Client: My target is an immunity protein 35 domain-containing protein from Streptosporangiaceae, possibly just one domain of it: MNSLMEAAVALQRHQREQRDILALTRLHAALLARGLRAEWRDNNSALLVRGPNPGLPVLVTISYGGSHYCWHDDDHRHPTGDPEGAVRALADFLGR

The starting binder is this nanobody: QVQLVQSGGGLVQAGGSLRLSCAASVRISDFLSMGWYRQAPGKQRELVADIVLDGDIIYADSGKGRFTISRDNAKNTVYLQMNRLKPEDTAVYYCHALYINGPITDAWGQGTQVTVSS

How does it sit, numbering each chain sequentially?

Consultant: Every structure and binding outcome here comes from computation rather than measurement. The nanobody lies mostly against a helical surface. In CDR1, L32 packs against target I21. In CDR2, L53 meets target L22, V52 covers T25 and R26, D50 and I58 rest on A29, and D54 and D56 form salt bridges to R26.

From the framework, Y37 and L47 cover the target's own L32, while L47 and A60 reach its A33. In CDR3, G102 and I104 make backbone hydrogen bonds to N44 in a target loop, and I104 also packs against that residue and W40, on a strand.

Client: What does the first step, L53T in CDR2, do?

Consultant: It is predicted to strengthen binding, and becomes the current lead. Threonine packs against target L22 just as leucine does, so the contacts don't explain the gain. A smaller, partly polar side chain may suit a position that is only partly buried.

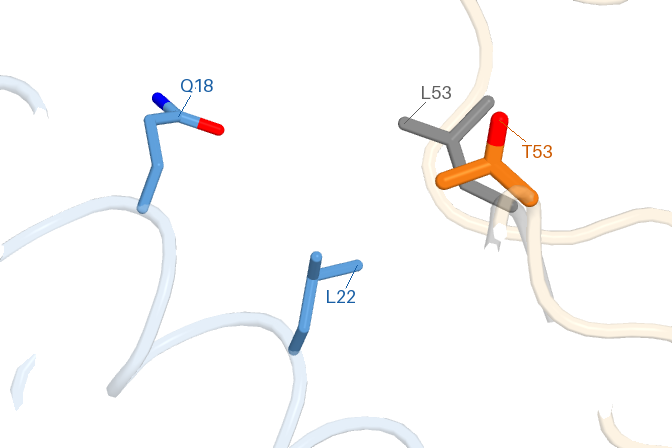
L53T near target Q18 and L22, with the old side chain gray, the new one orange and target residues blue. In every panel, a dashed line is a polar contact in that particular model; only those that persist from model to model count as bonds in the text.

Client: And D54W, next door?

Consultant: The modelled interface deteriorates sharply, so the lead stands. Aspartate pairs with the positive charge of target R26, whereas the tryptophan variant has no reliable docking position. Losing the charge and adding a bulky ring could both contribute.

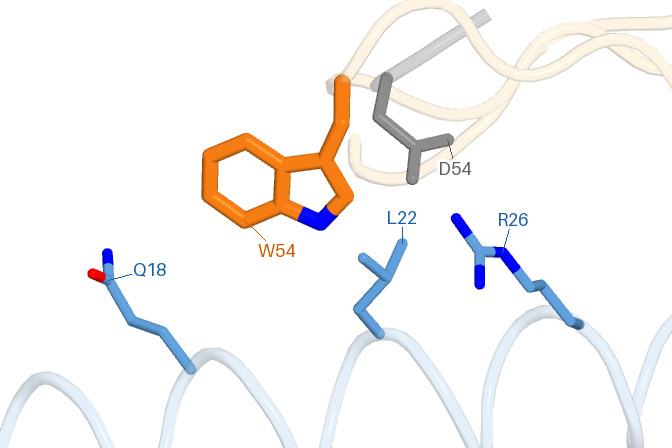
D54W with target Q18, L22 and R26.

Client: What about T53S together with G102E in CDR3?

Consultant: That is a large predicted loss, and neither is kept. Serine, lacking threonine's methyl group, only grazes target L22. Glutamate gives up glycine's backbone hydrogen bond to target N44 and just brushes N43. Binder I58 picks up packing against R26, evidently without compensating. This step alone can't divide the blame.

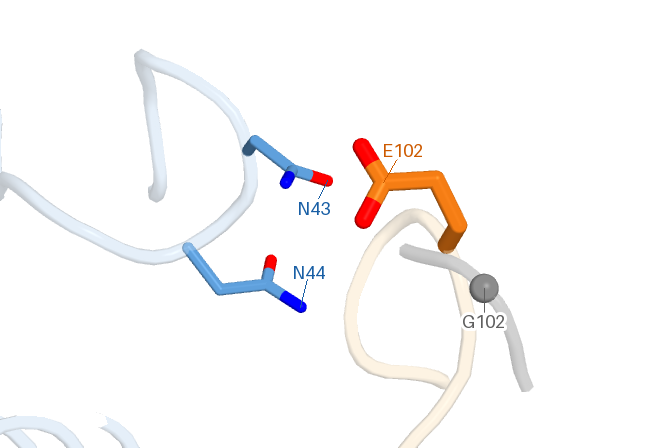
G102E with target N43 and N44.

Client: Suppose CDR3 takes I100V and I104V.

Consultant: The pair is predicted to stabilize the complex, and both join the current lead. Position 100 still only skims target I21 and N44. Position 104 keeps its packing against W40 and N44 and its backbone hydrogen bond. Each valine stays beta-branched while shedding a carbon, but the unchanged contacts leave the gain unexplained.

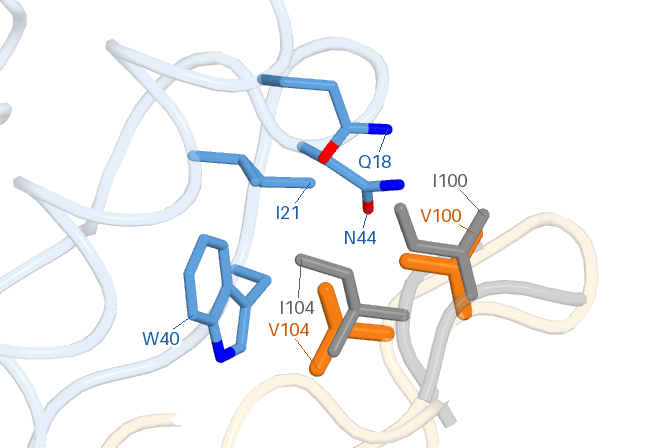
I100V and I104V with target Q18, I21, W40 and N44.

Client: How do D56T and I58F fare in CDR2?

Consultant: The modelled interface improves, and both are carried forward. T56 still lies against target R26, though without aspartate's salt bridge. Where isoleucine rests on A29, phenylalanine spreads across target R26, A29, A30, P83 and E84. Meanwhile, binder L47 loses packing against A29, and T53 against L22. The ring's wider reach is striking, but with two mutations at once it can't be given the credit.

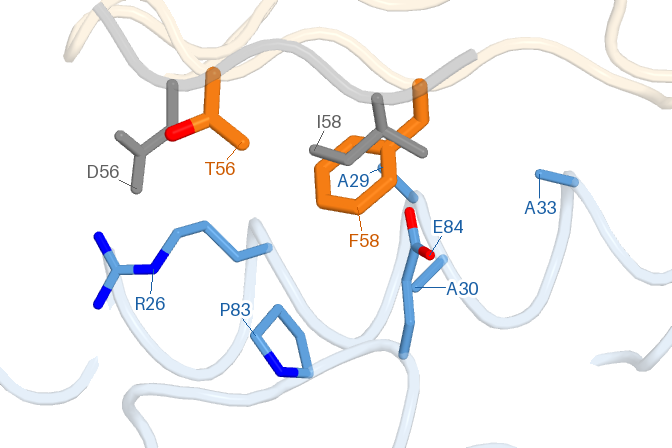
D56T and I58F with target R26, A29, A30, A33, P83 and E84.

Client: What happens with S33G in CDR1?

Consultant: It is predicted to weaken binding greatly and is dropped. Serine makes only glancing contact with target T25, yet with glycine the model finds no dependable pose. So light a contact hardly explains that; glycine's flexibility may unsettle the backbone beside binder L32.

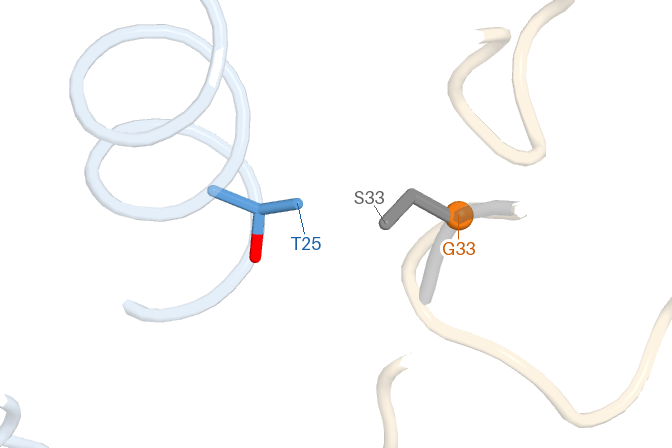
S33G near target T25, with the variant laid onto the earlier design's pose.

Client: And G102E by itself?

Consultant: A large predicted loss, leaving the lead unchanged. The backbone hydrogen bond to target N44 disappears, and glutamate merely skirts N43 and N44. In CDR2, T56 also loses its packing against target R26, and F58 against E84. Glycine may permit a backbone shape that glutamate can't comfortably adopt. This mutation could be enough to explain the earlier loss with T53S.

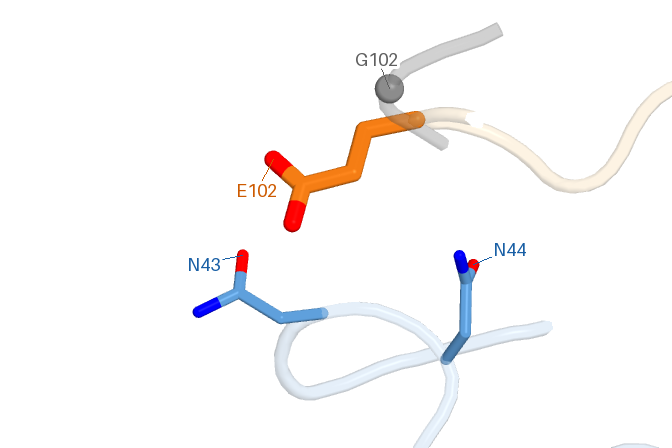
G102E on its own, with target N43 and N44.

Client: What does L32I do in the binder's CDR1?

Consultant: It is predicted to destabilize the complex, so leucine stays. The packing moves from target I21 to T25. The two side chains are equally large and similarly hydrophobic, which points to shape: isoleucine branches nearer the backbone and seems less able to reach I21.

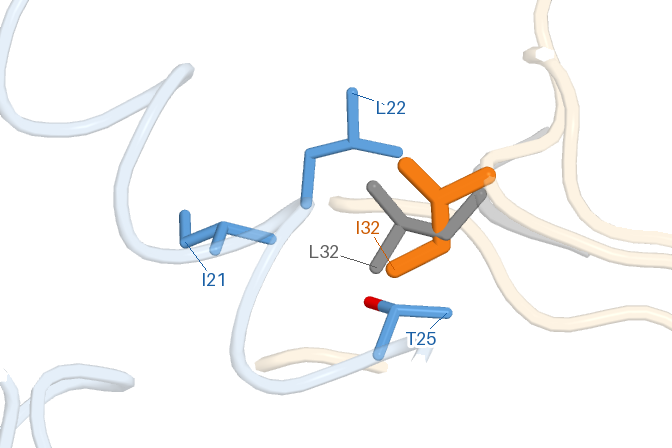
Binder L32I with target I21, L22 and T25.

Client: How about V104I, restoring the starting residue?

Consultant: Predicted binding is essentially unchanged, and the lead keeps valine. Both residues pack against target W40 and N44 and hold the backbone hydrogen bond, so either appears to serve. That hints that I100V matters more in the earlier pair, although CDR2 differs between the two comparisons.

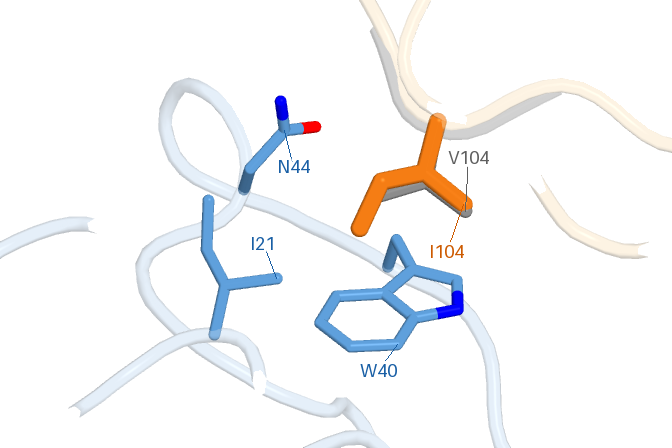
V104I with target I21, W40 and N44.

Client: What comes of F58W?

Consultant: The modelled interface deteriorates badly, and phenylalanine remains. Tryptophan packs against target E84 and hydrogen-bonds to it, but abandons R26, A29, A30 and P83, and the whole binder shifts. Binder L47 moves from target L32 to A29, V52 moves from T25 to L22, and D50 leaves A29 for a salt bridge with R26. The larger ring probably doesn't fit the original arrangement, and the new polar bonds don't make up for that.

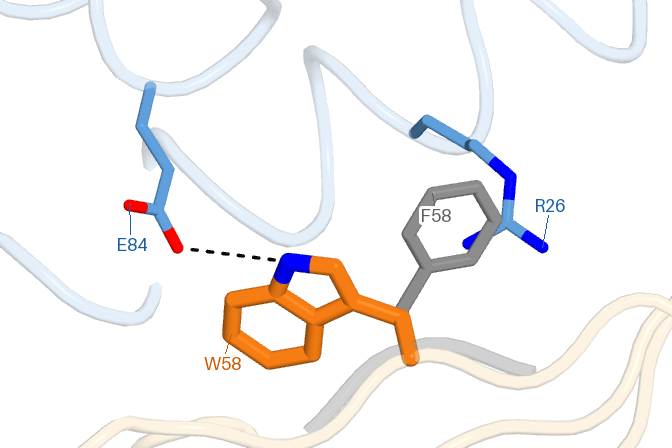
F58W with target R26 and E84, the old binder laid onto the new pose.

Client: And V104P?

Consultant: That is predicted to weaken binding severely, so it isn't adopted. Proline still packs against target W40 and N44, but the backbone hydrogen bond to N44 is gone. Proline has no amide hydrogen to donate and also constrains the backbone. Since valine and isoleucine both keep that bond, its loss is a likely cause.

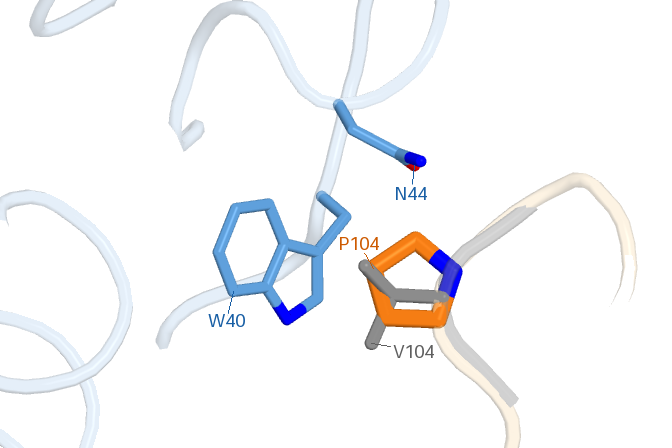
V104P with target W40 and N44.

Client: What if F58I returns that position to isoleucine?

Consultant: The prediction stays about level, and the lead retains F58. Isoleucine covers only target A29 and A30, giving up R26, P83 and E84, while binder L47 regains A29. Covering the small alanines is apparently enough. This variant still carries T56, which suggests that D56T supplies the earlier gain, despite removing a salt bridge. One possibility is that it eases the crowding of negative charge near binder D54.

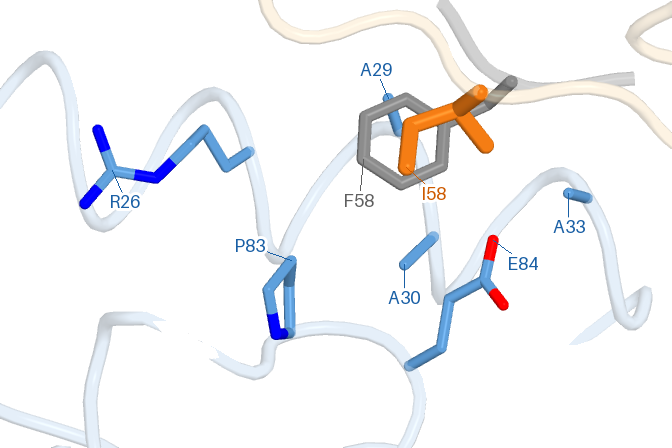
F58I with target R26, A29, A30, A33, P83 and E84.

Client: How does CDR2 take T53R with Y59D?

Consultant: The pair brings a predicted loss and is set aside. T53 only grazes target L22 in the current lead, while arginine reaches out to hydrogen-bond with Q18. Position 59 stays at the fringe of target A33 either way. The contacts offer no clear cause; placing a positive charge near target R26 or removing tyrosine's ring might be responsible.

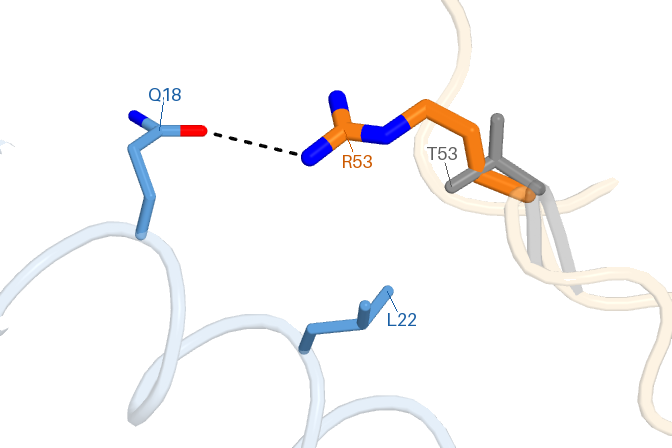
T53R with target Q18 and L22.

Client: What about the binder mutations L32M and D54G together?

Consultant: They are predicted to destabilize the complex greatly, and the lead stands. Leucine's packing against target I21 and aspartate's salt bridge to R26 give way to a model with no trustworthy placement. Methionine is unbranched and more flexible, and glycine has no charge to offer. Either could contribute.

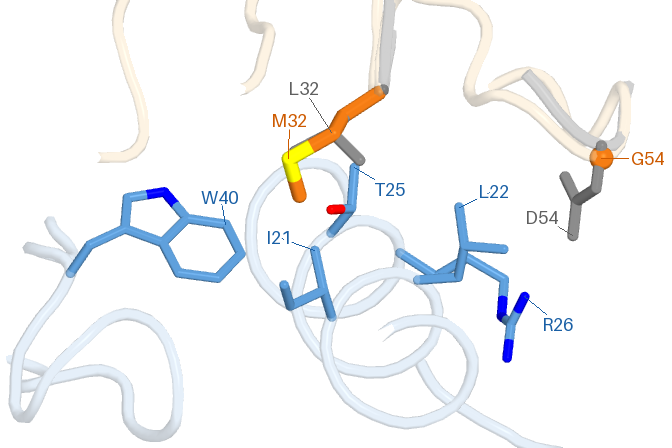
L32M and D54G with target I21, L22, T25, R26 and W40, the variant laid onto the earlier design's pose.

Client: And S33N?

Consultant: The modelled interface deteriorates, so serine is kept. Asparagine turns a light touch on target T25 into real packing, and binder L32 gains contact with T25 too. More contact isn't necessarily better: the larger polar group may be awkward to accommodate. Given the glycine result, this position seems to prefer a small side chain over either a larger one or none.

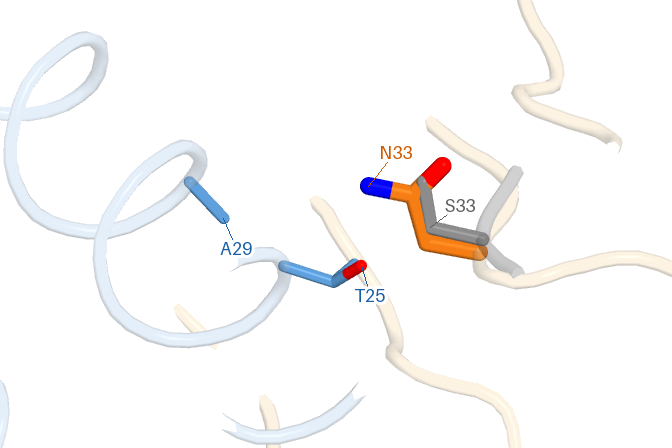
S33N with target T25 and A29.

Client: What does D54Q do?

Consultant: It gives a large predicted loss and goes no further. Glutamine is polar but neutral, and in place of the salt bridge it only brushes target L22 and R26. Tryptophan, glycine in its pair, and glutamine differ widely in size, yet all remove the negative charge. That makes the pairing with R26 the likeliest requirement.

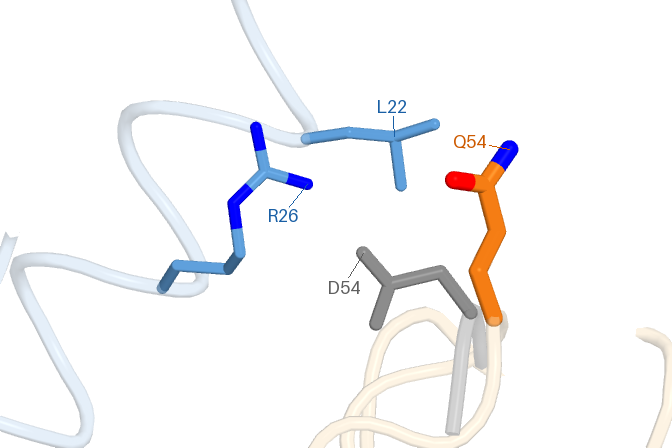
D54Q with target L22 and R26.

Client: How about P103G in CDR3?

Consultant: Binding is predicted to weaken, and proline stays. Both residues make only marginal contact with target N44, so direct contacts don't account for it. Proline's rigidity may hold its neighbours, G102 and V104, ready for their backbone hydrogen bonds.

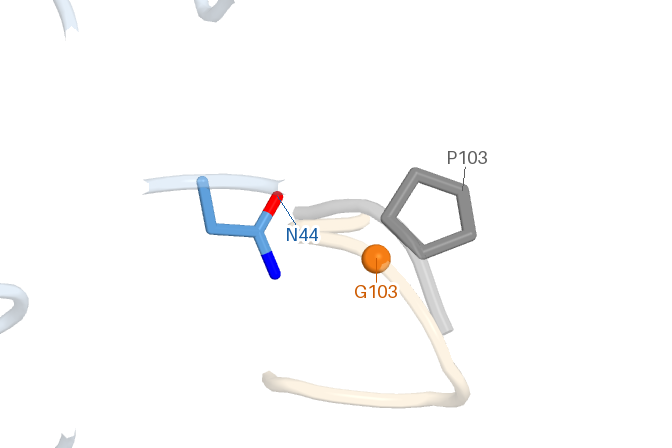
P103G with target N44.

Client: What happens with V52A in CDR2 plus G102D?

Consultant: The combination is predicted to destabilize the complex and isn't retained. The binder adopts a different pose. Alanine loses valine's packing against target T25 and R26 and just skims L22. Aspartate loses glycine's hydrogen bond to N44 and has no consistent target contact. This echoes G102E, but the smaller side chain at 52 may also matter.

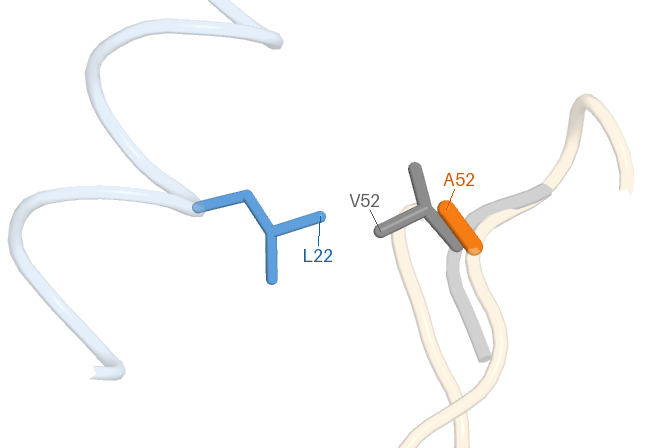
V52A with target L22, the old binder laid onto the new pose.

Client: And the binder mutations L32N and P103L?

Consultant: The modelled interface deteriorates steeply, so the lead is unchanged. Polar asparagine only grazes target I21 and T25, where leucine packs against I21. Position 103 remains peripheral to N44, but CDR3's contacts rearrange: V100 now packs against target I21, W40 and N44, while V104 loses both its packing and its hydrogen bond to N44. Lost hydrophobic contact and a looser loop are both plausible causes.

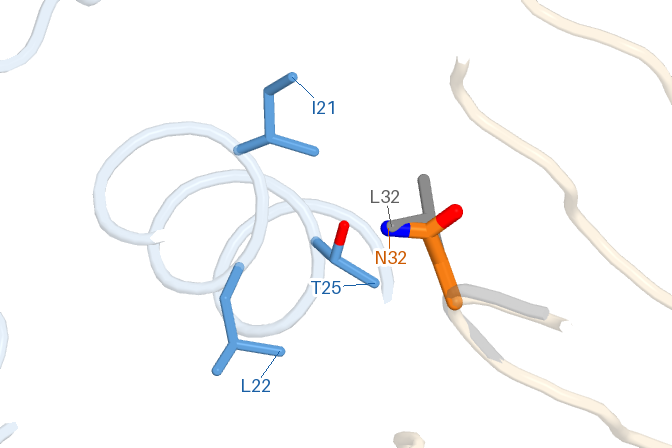
Binder L32N with target I21, L22 and T25.

Client: Which design comes out best overall?

Consultant: The one carrying L53T, D56T, I58F, I100V and I104V. It shows a large predicted gain over the start, with a confidently modelled interface: QVQLVQSGGGLVQAGGSLRLSCAASVRISDFLSMGWYRQAPGKQRELVADIVTDGTIFYADSGKGRFTISRDNAKNTVYLQMNRLKPEDTAVYYCHALYVNGPVTDAWGQGTQVTVSS

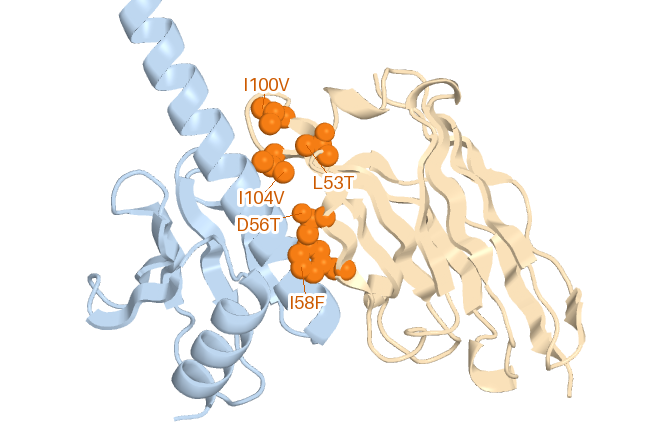
The whole final complex, with the target pale blue, the binder pale orange and side chains that differ from the start as orange spheres.

Client: So what does this target want from a binder?

Consultant: Along its helical surface, the predictions favor a negative charge at binder position 54 to pair with target R26, with V52 and a neutral T56 packed around that arginine. They favor leucine at 32 against target I21, a small serine beside it, and threonine over leucine at 53. Position 58 suits phenylalanine or isoleucine over target A29 and A30. Framework Y37 and L47 cover the hydrophobic patch at target L32 and A33 in the best design, though no step varies them.

At target W40 and N44, the predictions favor a CDR3 that keeps its backbone hydrogen bonds: glycine at 102, proline at 103, and valine or isoleucine at 104, with valine at 100 possibly helping.

They disfavor removing the charge at 54, tryptophan at 58, acidic residues at 102, proline at 104, and glycine at 33 or 103. Even isoleucine at 32 or asparagine at 33 carries a predicted cost. An added contact or hydrogen bond is no reason to expect stronger binding if it disturbs this arrangement.